Mutations at the interface of a minibinder with a 4'-phosphopantetheinyl transferase

A helical tryptophan, lying near a cluster of acidic side chains, marked the binding site on the target, a 4'-phosphopantetheinyl transferase domain-containing protein from Prevotellaceae. None of the binders was made or assayed; all structures and binding effects were computed.

Target sequence: MIYLNDHLDQLDVEHALSLLSEQRRQQALAFKHDLGRRTCVAAYLLLCEGLQREFGIMEPPVFSYGEHGKPFIVGHPDICFNMSHCREAAICVIDSYPVGVDIESMRGYREALVRHTMSDDELLQIGQSANPELEFVRLWTMKEAVQKRSGEGIRSDMKSVLDGAGRVDTVVSADQRYVYSVAYSDQ

Starting binder, 68 residues: KPLTPFEKYLDLLIVKKFFQRRFKILNMYDGLLTQKQIKDYEAIIADLQKRIDAQSKIVAAERARRAQ

Structure prediction before any mutation:
């Protein structure tokens, strides 16, 4: 299931810090800026909400690495999840199979990044769109979600990432401030 | 219209800066990068720096030719 918070300004960060595991609290306290701390806390609390609703797990999750270096929840290695944030929102996805999520702000993008990351077919798709900036952000979030799904690596050649990627769902926020994509493994 | 050598240089700077910020966000904020993903990001950033250095030499050579 997908858990989203796009009202990060309403988070009581000091109270929320008391709800974190010691591991996550130390990560949150390492940020120098309120936005960084706020998004770190918000994403973790969405995971806590999902664990409670879907599994009845009340203990704050603690992350550990297996032999493959992929992080998992201590005591619950079969629960697949992924988190992401942007300026406007934090998101967490929980699934029975490996899953990836990426959320990005609808801010100005640089043509340099488009040229570096998009295949020729994707460049045509962007150029033919009624909103090329939106189409770039859609494709970018899809590429990031796919790479985060497996945890196996980040490709320097981003251009072919979507080839054979399977099921990737994309959502544009109603107010068009952000876009997110979720990459599932069961399709 | 093809990019000039200087425009290609500026593109690489923009792309490197973007990947550096992206790596920081994923590594510090999400805290869930695998060791392989960390190494891959570091390699991407290092490769971009090599390409920047090479493109800087191309720009310098073009400037030298224009001064003749």
């Amino acid at each position: 299931m997908i858990y989203l918070n796009d009202h990060l300004d309403q988070l009581d960060v000091e109270h929320a810090l008391s709800l974190l595991s010691e591991q996550r609290r130390q990560q949150a306290l390492a940020f120098k800026h309120d936005l960084g701390r706020r998004t770190c806390v918000a994403a973790y609390l969405l995971l806590c909400e999902g664990l409670q609703r879907e599994f009845g797990i009340m203990e704050p999750p603690v992350f550990s690495y297996g032999e493959h270096g992929k992080p998992f929840i201590v005591g619950h290695p079969d629960i697949c999840f992924n988190m992401s944030h942007c300026r406007e929102a934090a998101i967490c996805v929980i699934d029975s199979y490996p899953v990836g999520v990426d959320i990005e702000s609808m801010r100005g993008y640089r043509e340099a990044l488009v040229r570096h990351t998009m295949s020729d077919d994707e460049l045509l798709q962007i150029g033919q769109s009624a909103n090329p900036e939106l189409e770039f952000v859609r494709l970018w979030t899809m590429k990031e979600a796919v790479q985060k799904r497996s945890g196996e690596g980040i490709r320097s050649d981003m251009k072919s990432v979507l080839d054979g990627a399977g099921r990737v769902d994309t959502v544009v926020s109603a107010d068009q401030r952000y876009v997110y994509s979720v990459a599932y493994s069961d399709q | 219209k093809p990019l000039t050598p200087f425009e290609k240089y500026l593109d690489l700077l923009i792309v490197k800066k973007f990947f550096q910020r992206r790596f920081k966000i994923l590594n510090m904020y999400d805290g869930l990068l695998t060791q392989k993903q960390i190494k891959d990001y570091e390699a991407i950033i290092a490769d971009l720096q090599k390409r920047i250095d090479a493109q800087s030499k191309i720009v310098a050579a073009e400037r030298a030719r224009r001064a003749q």

In the starting model, binder F18 on helix 1 rested against that tryptophan, target W140, and against target L113. Binder D11 formed a salt bridge with target R115, and binder R22 paired with target D102, E104 and E144.

In the first step, the F18→W/D30→K/Y41→H variant was predicted to be a far weaker binder than the start. No reliable bound arrangement emerged. The mutations may have crowded target L113 and W140, put a repelling charge near target R24, or weakened packing on target I154, but their effects could not be separated.

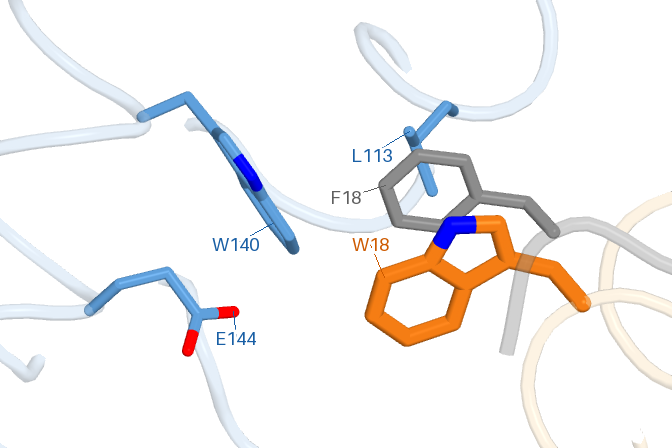
Binder F18→W with target L113, W140 and E144, showing the old side chain in gray, the new one in orange and target residues in blue. Throughout, dashed lines are the polar contacts of just the one model drawn; the description keeps to bonds found in a majority of the models.

L3→Y was expected to leave the binder about as able to bind the target. The leucine lay against target R115, whereas the tyrosine only grazed it, suggesting that this contact mattered little. The start remained the current lead.

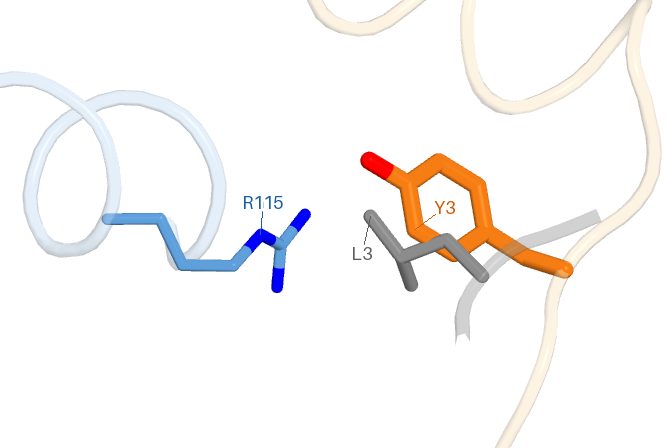
Binder L3→Y beside target R115.

With I25→Q/L32→Y/D40→W, the modelled complex was less stable. Binder Q25 and W40 formed hydrogen bonds to the target backbone at H85 and R155, respectively. Binder Y32, however, lost the leucine's contacts with target F81 and M83, keeping P71 and adding N82. A larger, more polar ring may have suited that hydrophobic patch poorly.

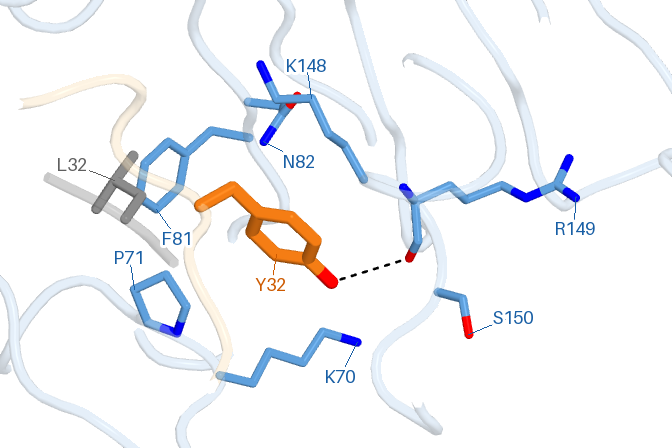
Binder L32→Y among target residues including P71, F81 and N82.

For predicted binding, F6→Y/K36→Y was beneficial, and the pair entered the current lead. Binder position 6 had no persistent target contact with either ring. Binder K36 had lain against target E152 and G153, while Y36 met target H68 in a shifted pose. This made position 36 the likelier contributor, although neither mutation was tried alone.

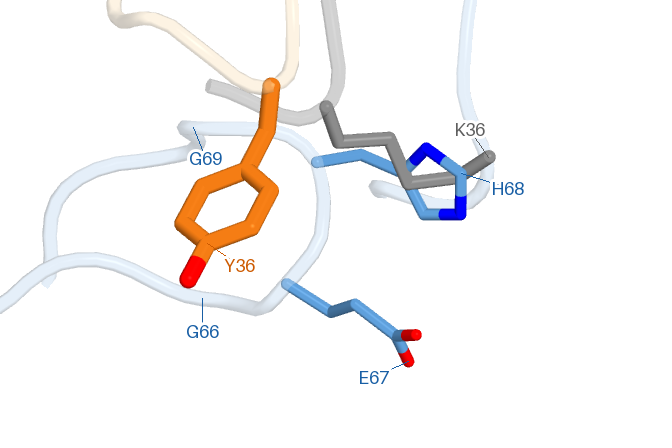
Binder K36→Y near target G66, E67, H68 and G69, with the old binder overlaid on the new pose.

The next step, D11→I/F19→L, sharply lowered the computed affinity relative to the current lead, and gave no dependable pose. Isoleucine could not replace the salt bridge from binder D11 to target R115, a plausible cause. Binder F19 had only brushed target L113 and S156, but a cost from losing its ring was not excluded.

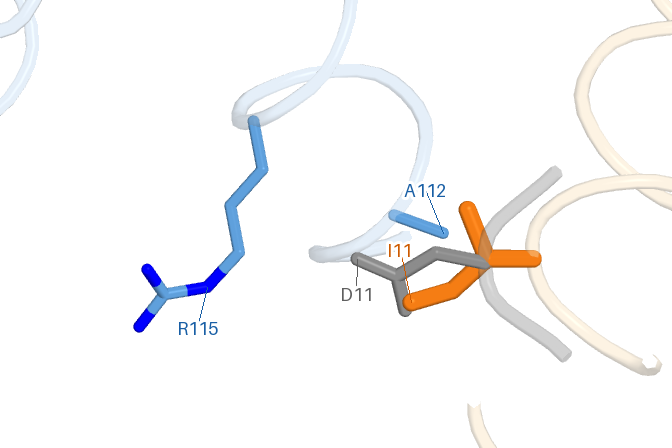
Binder D11→I with target A112 and R115.

The modelled interaction of the M28→L/I44→T variant lost much strength against the current lead. Binder L28 scarcely reached target H33, where methionine had packed. Binder I44 had covered target I154, R155 and S156, whereas the smaller, polar threonine just skimmed I154. Reduced nonpolar contact at either site could have been responsible.

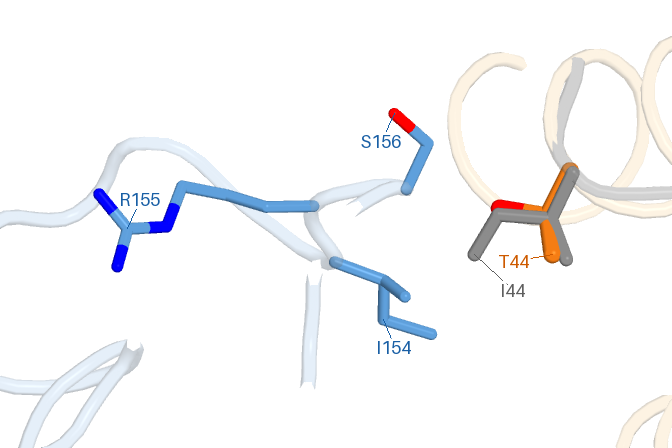
Binder I44→T with target I154, R155 and S156.

The D40→G/D47→S/R51→Q variant was predicted to be a far stronger binder and became the current lead. Glycine gave up the aspartate's contact with target G153 and its hydrogen bond to the I154 backbone, while binder positions 47 and 51 stayed at the fringe of the interface. Elsewhere, binder D30 traded its contacts with target H85 for a salt bridge to R24 and packing against F31. Removing the side chain at position 40 may have let helix 2 settle better, but the gain could be assigned only to the set.

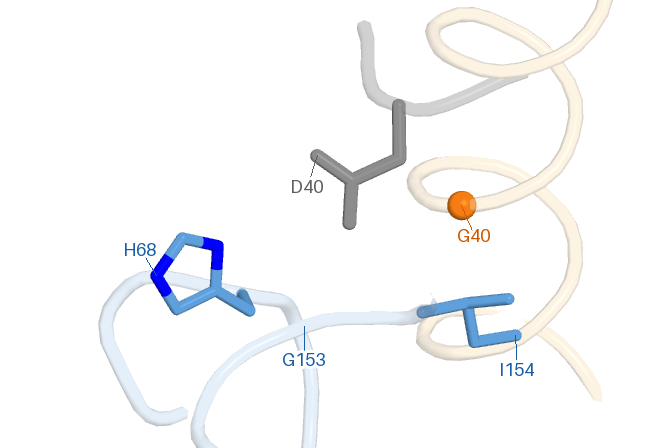
Binder D40→G with target H68, G153 and I154.

D11→E/R22→K/L32→A was expected to leave the binder much less able to bind. Binder E11 and K22 preserved the salt bridges to target R115 and E104. Binder A32 kept a backbone hydrogen bond to target Y65 but left F63, P71 and M83 for Q27. The loss of leucine packing was a likely cost, even though binder L33 moved onto part of the vacated patch.

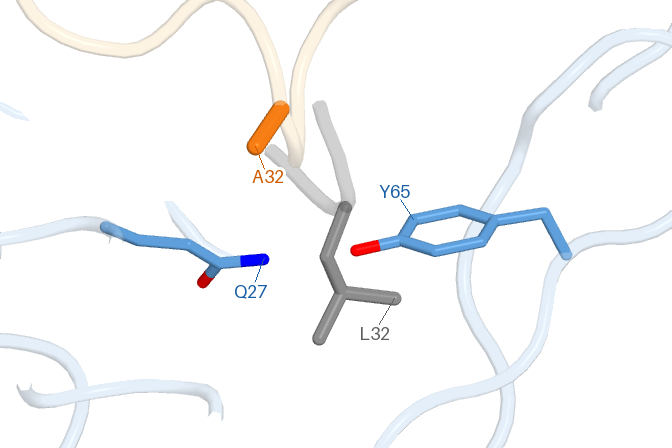
Binder L32→A near target Q27 and Y65, with the old binder overlaid on the new pose.

When the binder acquired Y36→K/Q51→R, the computed complex was far less stable. In the current lead, binder Y36 sat among target H68, G69, K70, Q147, K148, G151, G153 and I154, hydrogen bonding to the backbone of Q147 and G153. Lysine lay only against target E152, and the pose shifted. Since binder position 51 hardly met target H116 in either form, the emptied tyrosine pocket seemed the main cause.

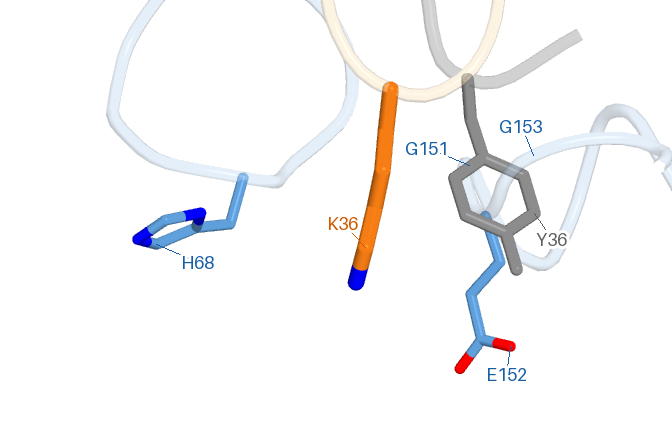
Binder Y36→K near target H68, G151, E152 and G153, with the old binder overlaid on the new pose.

R21→Q was detrimental to predicted binding. Neither side chain held a steady target contact, so local interactions did not explain the result. Farther away, binder Q35 and K39 lost contact with target Y65 and H68, respectively.

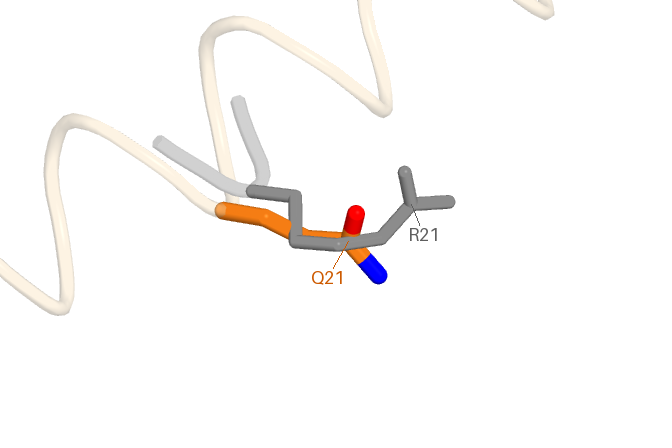
Binder R21→Q, with no target residue near enough to draw.

After R22→F/Y29→T/T34→A, the computed affinity was greatly lowered. Binder F22 could not form the salt bridge to target E104. Binder T29 gained a hydrogen bond to target H85 but no longer reached L35, and binder A34 lost a marginal contact with H85. Both the missing charge and the smaller residue at position 29 probably contributed.

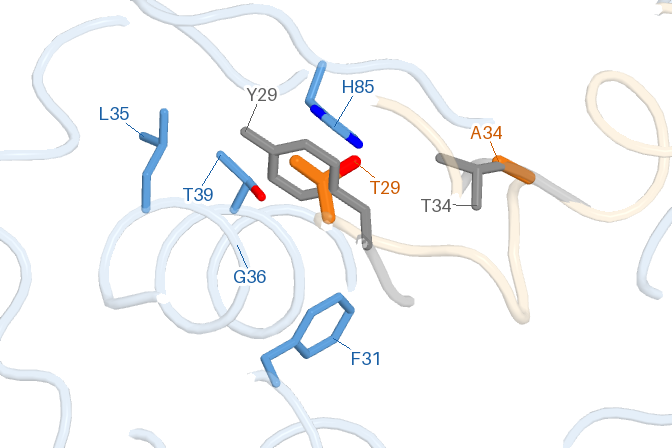
Binder Y29→T/T34→A with target F31, L35, G36, T39 and H85.

With Y29→V alone, the modelled interaction lost strength against the current lead. Valine retained target G36 and H85 but not L35, and binder L32 came away from target F63, P71 and M83. The tyrosine ring thus appeared both to extend the loop's reach and to help seat the nearby leucine.

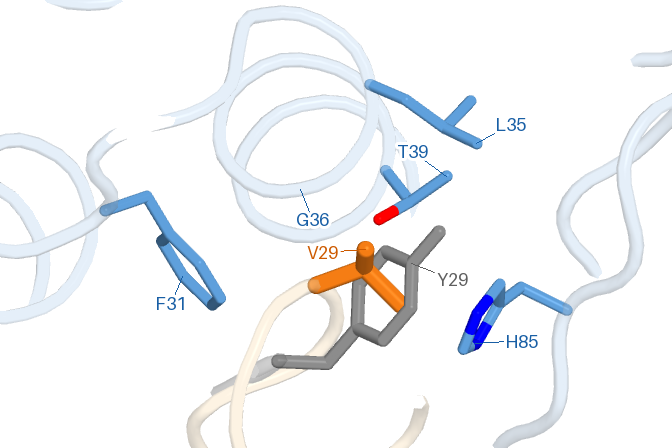
Binder Y29→V with target F31, L35, G36, T39 and H85.

Set against the current lead, the Y29→L/Y36→K variant was predicted to be a far weaker binder. The pose shifted, and binder L29 exchanged target L35 and G36 for F31 and C40. Binder K36 formed a salt bridge with target E152, which apparently could not make up for the tyrosine's packing and hydrogen bonds. This agreed with the earlier return to lysine, though again a second mutation was present.

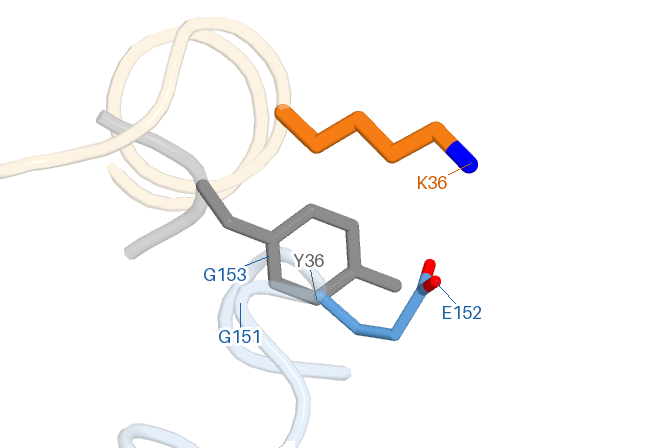
Binder Y36→K near target G151, E152 and G153, with the old binder overlaid on the new pose.

Q20→E was expected to leave the binder better able to bind, and it joined the current lead. Neither residue made lasting contact with the target. Binder Y29 gained packing against target T39, as did binder Q37 and Y41 against target I154, but the contacts did not show how the added charge helped.

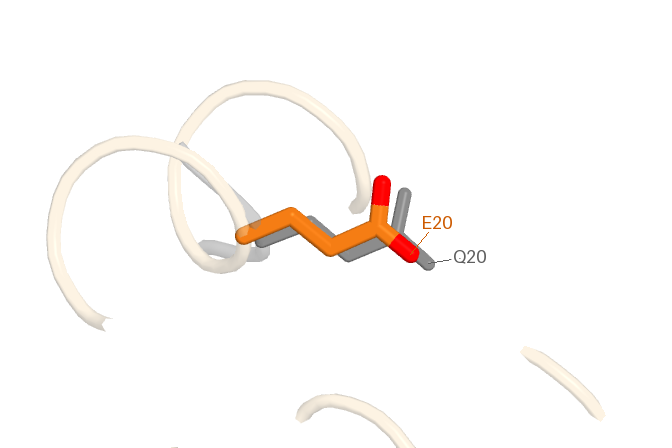
Binder Q20→E, with no target residue near enough to draw.

With R22→H, the modelled complex was far less stable, and the mutation was dropped. The arginine's salt bridge to target E104 disappeared, and histidine only grazed target R107. A shorter, mostly neutral side chain was presumably a poor partner for the acid. Lysine had kept this bridge earlier, but its accompanying mutations left its suitability unresolved.

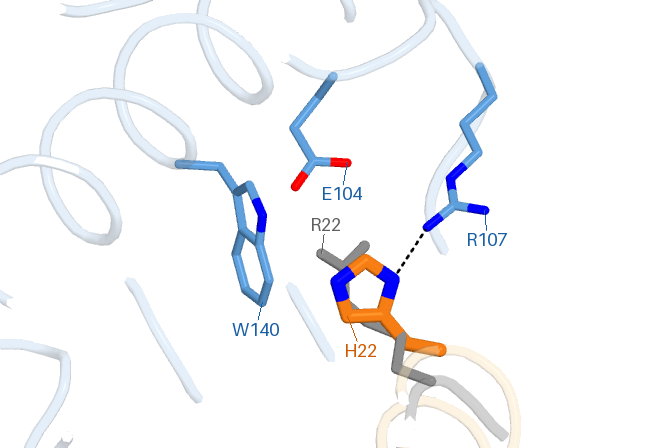
Binder R22→H with target E104, R107 and W140.

The best design overall carried F6→Y/Q20→E/K36→Y/D40→G/D47→S/R51→Q and was predicted to bind far better than the start.

Final binder: KPLTPYEKYLDLLIVKKFFERRFKILNMYDGLLTQYQIKGYEAIIASLQKQIDAQSKIVAAERARRAQ

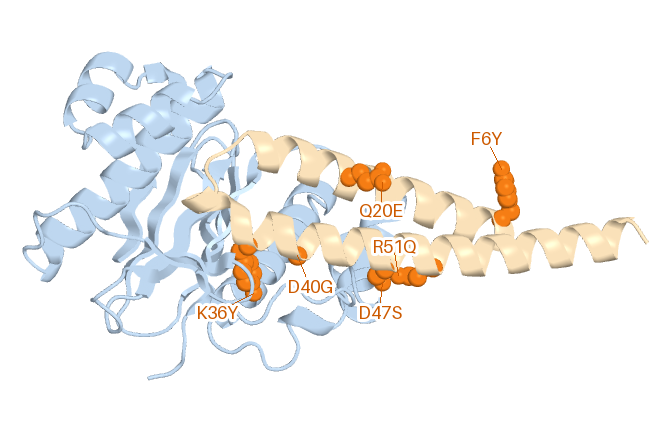
The final complex, with the target in pale blue, the binder in pale orange and side chains that differ from the start as orange spheres.

On binder helix 1, the predictions favored a long, positively charged arginine at 22 facing target E104. They also retained an acid at 11 for target R115 and phenylalanines at 18 and 19 against target L113 and W140. In the binder loop they favored tyrosine at 29, spanning target L35 and H85, with aspartate at 30 beside target R24. On helix 2 they favored leucine at 32 for target F63, P71 and M83, tyrosine at 36 between the target's H68 loop and Q147–I154 segment, and isoleucine over threonine at 44. Glycine at 40 was favored together with serine at 47 and glutamine at 51.

Of these preferences, only those at 22 and 29 rested on single mutations; the others were inferred from combined changes. The predictions disfavored removing the salt-bridging charges, shrinking the hydrophobic anchors and replacing the pocket tyrosine with lysine. They also favored glutamate at binder position 20 and arginine at 21, although neither packed against or bonded to the target.